Side-chain substitutions in a nanobody against a Rhodoblastus protein

The target was the periplasmic protein-like protein from Rhodoblastus: MLSRSLGLISLGALAAGALVATQAQAMTFRLESLGGACRGGCPMAIVAEGQITNSTPHDFLAFLRENGANRDLRTVVFLNSEGGYVVASMELGQIFRRIGAATVVARLAPSAGRGGRFLSAHCLSACVYAFMGGRKRVAPQGSSLGIHRMFANQVTDAGAFGDGAVVRRYDNGSMAAHLMAYSVRMGVSSDLIRTAEHISSSTLHMVTPSEMTRWRLASRVF

The starting nanobody was: EVQLLESGGGEVQPGGSLRLSCAASGFDFELYRMSWYRQAPGKQREWVSTIYLFDFTFNAESVKGRFTISRDNAKNTLYLQMSSLRAEDTAVYYCAKMNPLASSAGWRPEDHDYWGQGTLVTVKP

Nobody measured binding here; every structure and outcome came from a computational prediction.

With asparagine in place of the binder's Arg33 (numbering sequentially along the chain), the target was predicted to be engaged far worse than by the starting design. In CDR1, the arginine had formed a salt bridge with target Glu91 and a hydrogen bond to the backbone of target Asn54. The mutant could not be placed reliably, probably because a short, neutral side chain could supply neither the reach nor the charge. Arginine stayed.

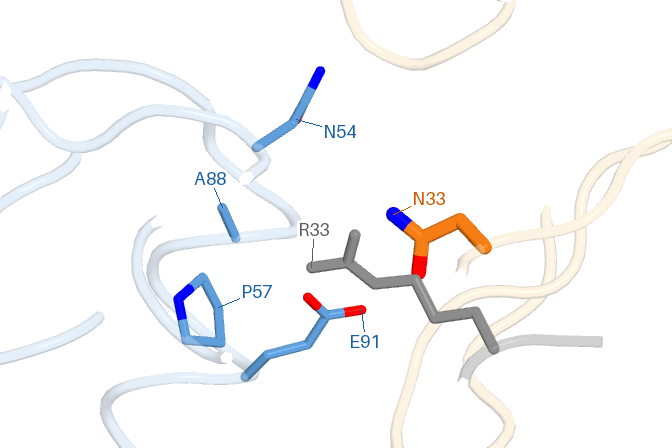
Asparagine (orange) in place of binder Arg33 (gray), with target Asn54, Pro57, Ala88 and Glu91 in blue. Throughout, dashed lines are the polar contacts of just the one model drawn; the text goes by what most predictions agree on, which may be fewer bonds.

Applied to the starting design, isoleucine in place of Phe56 in CDR2 favored binding in the model. The ring had rested against target Met90, Glu91 and Tyr182, whereas isoleucine lay against Val87 and Met90, and binder Tyr52 gained contact with target Glu91. A compact, branched side chain may have suited this hydrophobic patch of helix better. This mutant became the current lead.

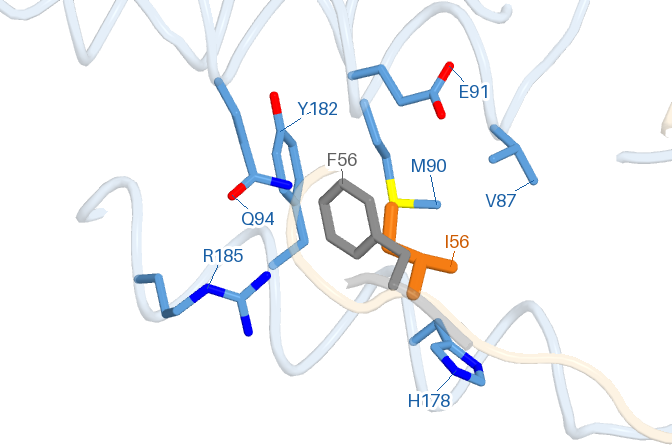
Isoleucine in place of binder Phe56, with target Val87, Met90, Glu91 and Tyr182.

Per the model, tyrosine in place of Phe58 in CDR2 probably impaired recognition of the target. Phenylalanine had nestled against target Val87, Met175 and His178. Tyrosine kept Met175 but traded the others for contact with Ser174 and a hydrogen bond to Asp171. Elsewhere, binder Glu61 gained a hydrogen bond to target Asn172, while binder Tyr52 left target Glu91. The new polar contacts apparently did not repay the lost packing, and phenylalanine was retained.

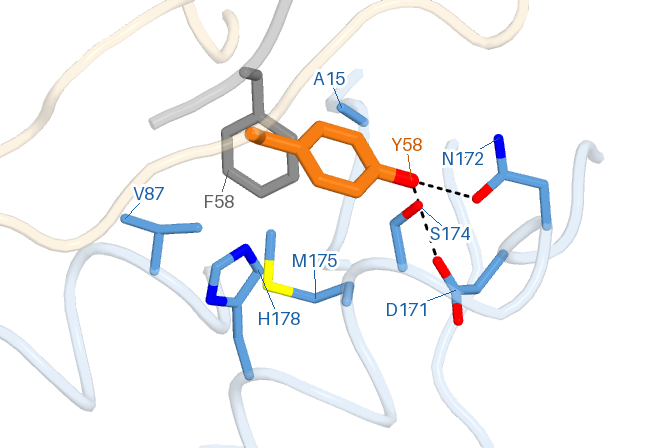
Tyrosine in place of binder Phe58, with target Val87, Asp171, Ser174, Met175 and His178.

With arginine introduced in place of Leu101 in CDR3, the binder's predicted affinity rose. Leucine had only grazed target Ser55 and Asp59, but arginine formed a salt bridge with that aspartate. A positive charge seemed to make better use of this acidic spot, and the substitution was carried forward.

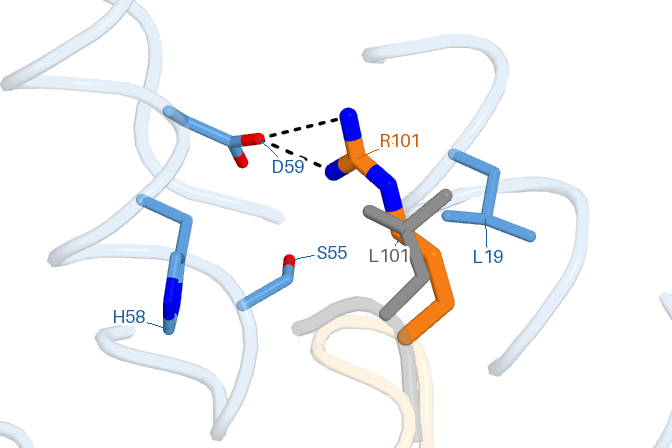
Arginine in place of binder Leu101, with target Ser55, His58 and Asp59.

Judged against the current lead, the mutant with alanine in place of Thr57 had a computed hold that was neither firmer nor looser. Both residues hydrogen-bonded to target His178 through the CDR2 backbone, which may explain why the side chain mattered little. The pose shifted, and the backbone of binder Ala102 gained a hydrogen bond to target Asn54, but the lead kept threonine.

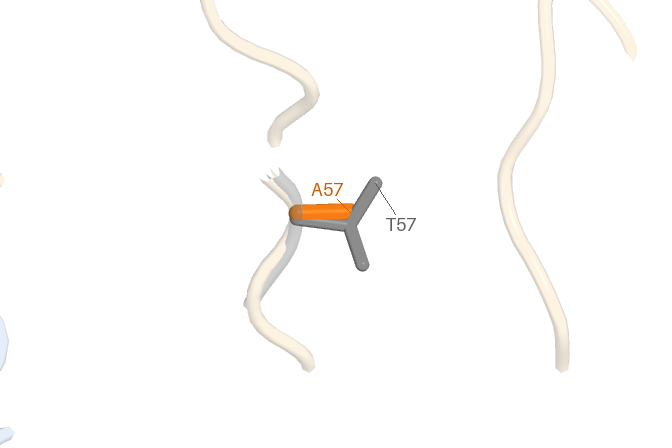
Alanine in place of binder Thr57, with the old binder laid onto the new pose.

With lysine in place of Ser104 in CDR3, the modelled target was engaged about as well as by the current lead. The serine's backbone had hydrogen-bonded to target Asn54; lysine, in an altered pose, merely brushed that residue. The bond appeared dispensable, but lysine offered no advantage and was not adopted.

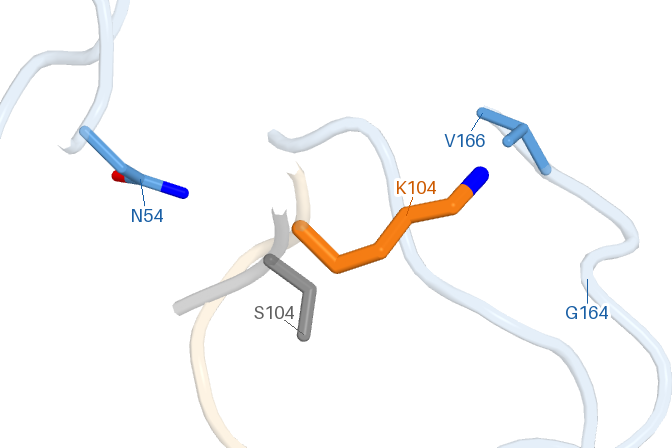
Lysine in place of binder Ser104, with target Asn54, Gly164 and Val166.

Applied to the current lead, tyrosine in place of Leu53 strongly disfavored predicted binding. This CDR2 leucine had both pressed against target Glu91 and hydrogen-bonded to it through the backbone. With tyrosine, no trustworthy arrangement of the complex emerged. Perhaps the ring was too bulky to let the loop approach so closely. Leucine remained.

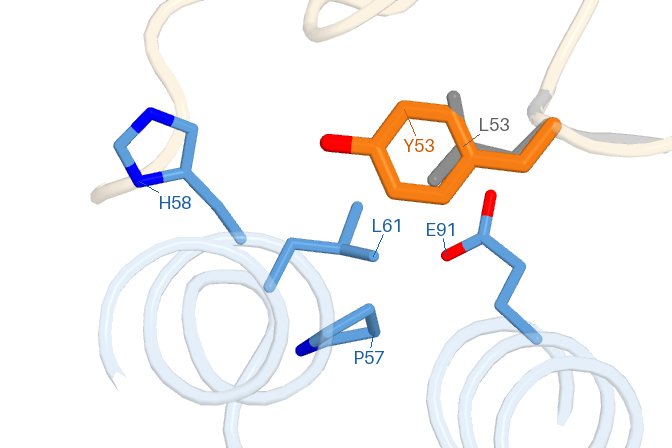
Tyrosine in place of binder Leu53, with target Pro57, His58, Leu61 and Glu91.

According to the model, leucine in place of Tyr52 in CDR2 probably impaired recognition severely. Leucine still touched target Val87 and Glu91, as tyrosine had, but the binder moved. Its Phe54 lost target Glu91, and its Ile56 lost target Val87 and Met90, although its Asp28 gained a salt bridge with target Arg65. The tyrosine, which was kept, may have held its neighbors in position against the helix.

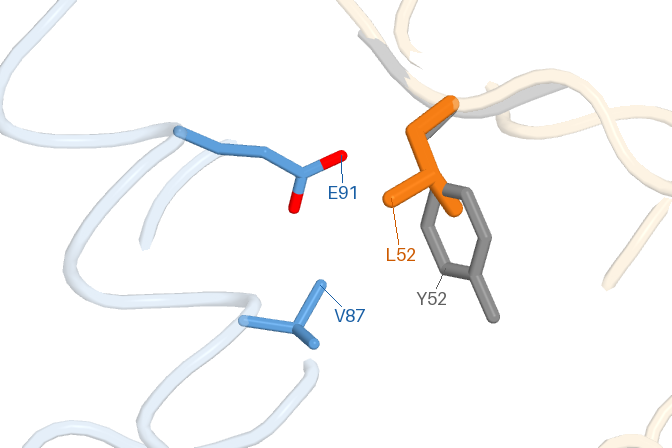
Leucine in place of binder Tyr52, with target Val87 and Glu91 and the old binder laid onto the new pose.

With glycine in place of Pro100 in CDR3, the computed affinity fell. Proline had sat against target His58, while glycine only skimmed that residue and Ser55. Proline's ring may have contributed both a fitted surface and a restraint on the loop's shape, so glycine would have cost both. The lead was unchanged.

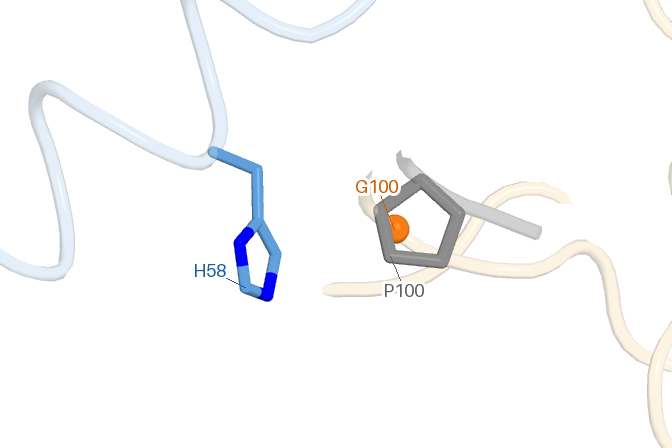
Glycine in place of binder Pro100, with target His58.

Compared with the current lead, the mutant with threonine in place of Tyr52 had a far looser predicted hold. Threonine kept target Glu91 but lost Val87. Binder Arg33 lost its bond to the backbone of target Asn54, and binder Phe54 and Ile56 came away from target Glu91 and Val87, respectively. New links from binder Asp28 to target Arg65 and from binder Pro100 to target Ser55 did not compensate. Like leucine, threonine seemed unable to support the surrounding contacts, and it was dropped.

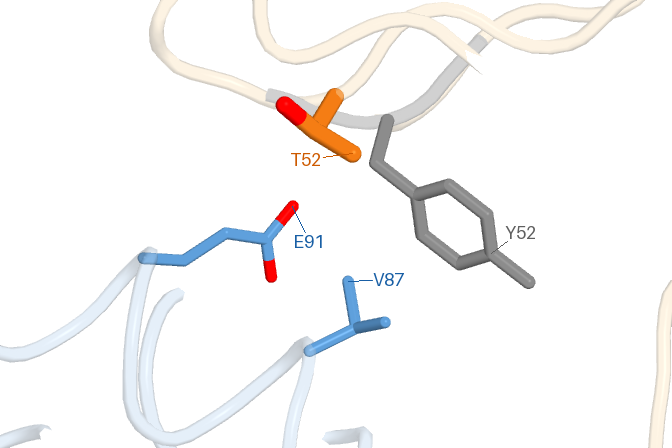
Threonine in place of binder Tyr52, with target Val87 and Glu91.

With aspartate in place of Leu31 in CDR1, the target was predicted to be engaged better than by the current lead. Leucine had made only glancing contact with target Leu61 and Arg65. Aspartate settled against the former and formed a salt bridge with the latter, as the pose shifted and the backbone of binder Ala102 bonded to target Asn54. A small polar residue may simply have fitted better here, whatever its charge added. This mutant became the lead.

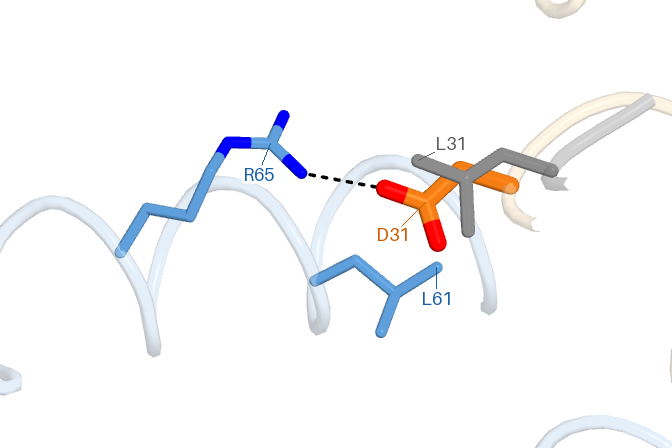
Aspartate in place of binder Leu31, with target Leu61 and Arg65.

Applied to that lead, serine in place of Phe54 in CDR2 heavily disfavored modelled binding. The ring had spread across target Glu91, Gln94, Ile95 and Arg98, of which serine reached only Gln94. The binder shifted, its Ile56 losing target Val87 and its Ala102 losing target Asn54, while its Asp28 paired with target Arg65. Losing a broad nonpolar surface was the likely cost, and phenylalanine stayed.

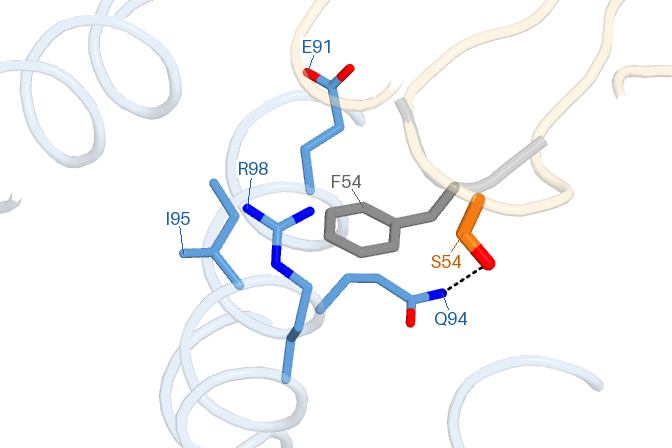
Serine in place of binder Phe54, with target Glu91, Gln94, Ile95 and Arg98.

Per the model, aspartate in place of the same Phe54 probably did great harm to recognition. The ring's packing gave way to faint contacts with target Met90, Glu91, Gln94, Tyr182 and Arg185, and in the changed pose binder Ile56 again lost target Val87. Repulsion from target Glu91 was possible, but the result with neutral serine pointed to the missing ring as the shared cause. Aspartate was set aside.

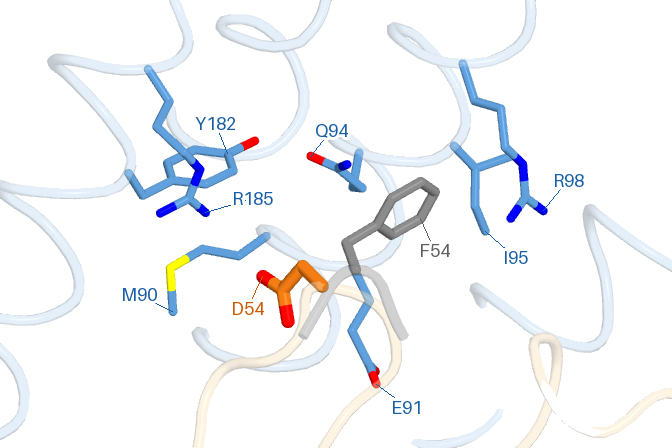
Aspartate in place of binder Phe54, with target Met90, Glu91, Gln94, Tyr182 and Arg185.

With asparagine introduced in place of the binder's Asp31, predicted affinity held about steady. Contact with target Leu61 survived a shift in pose, while the salt bridge to target Arg65 and the bond from binder Ala102 to target Asn54 disappeared. This suggested that the earlier gain owed more to size or polarity than to charge. The lead kept aspartate.

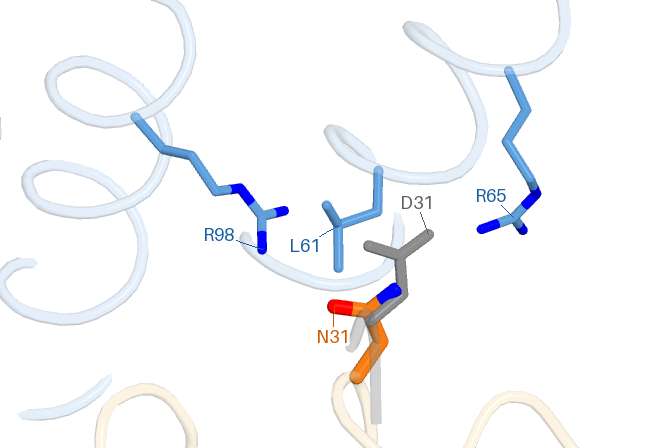
Asparagine in place of binder Asp31, with target Leu61, Arg65 and Arg98.

Judged against the current lead, the mutant with histidine in place of Pro100 had a looser computed hold. Histidine lay against target His58, as proline had, though the pose moved, so the contacts alone did not explain the loss. Taken with glycine, it suggested a role for proline's rigid shape, and proline was retained.

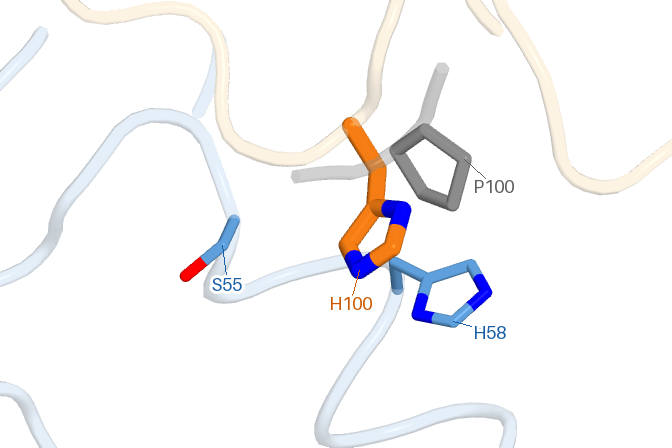
Histidine in place of binder Pro100, with target Ser55 and His58.

The best design overall combined Asp31, Ile56 and Arg101. Its interface was confidently modelled, and it was predicted to bind far better than the start. Its sequence was: EVQLLESGGGEVQPGGSLRLSCAASGFDFEDYRMSWYRQAPGKQREWVSTIYLFDITFNAESVKGRFTISRDNAKNTLYLQMSSLRAEDTAVYYCAKMNPRASSAGWRPEDHDYWGQGTLVTVKP

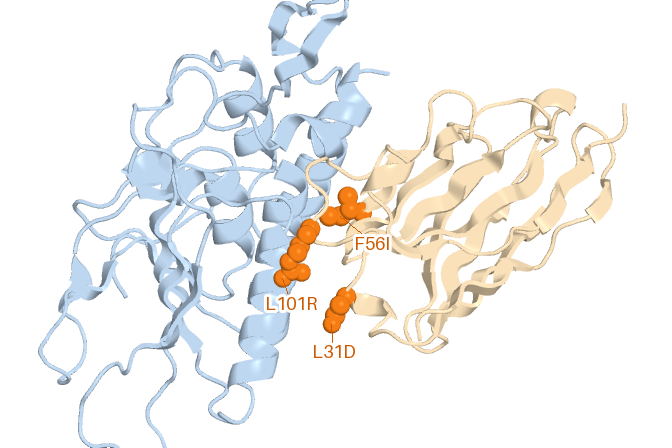
The final complex, with the target pale blue, the binder pale orange and the side chains that differ from the start as orange spheres.

So what did this target want from a binder? The predictions favored a core built around the target helix bearing Val87 and Glu91. On the binder, that meant a long positive side chain at Arg33, aromatic rings at Tyr52 and Phe54, aliphatic side chains at Leu53 and Ile56, and a ring without a hydroxyl at Phe58. Around that core, they favored proline at binder position 100, a small polar residue at 31, and arginine over leucine at 101, although its salt bridge to target Asp59 was not evident in the final complex. Binder positions 57 and 104, which bonded through their backbones, tolerated the substitutions tried. The predictions argued against shortening Arg33, shrinking the rings at 52 or 54, putting tyrosine at 53 or 58, and replacing Pro100. New polar contacts did not rescue mutants that lost packing in the core.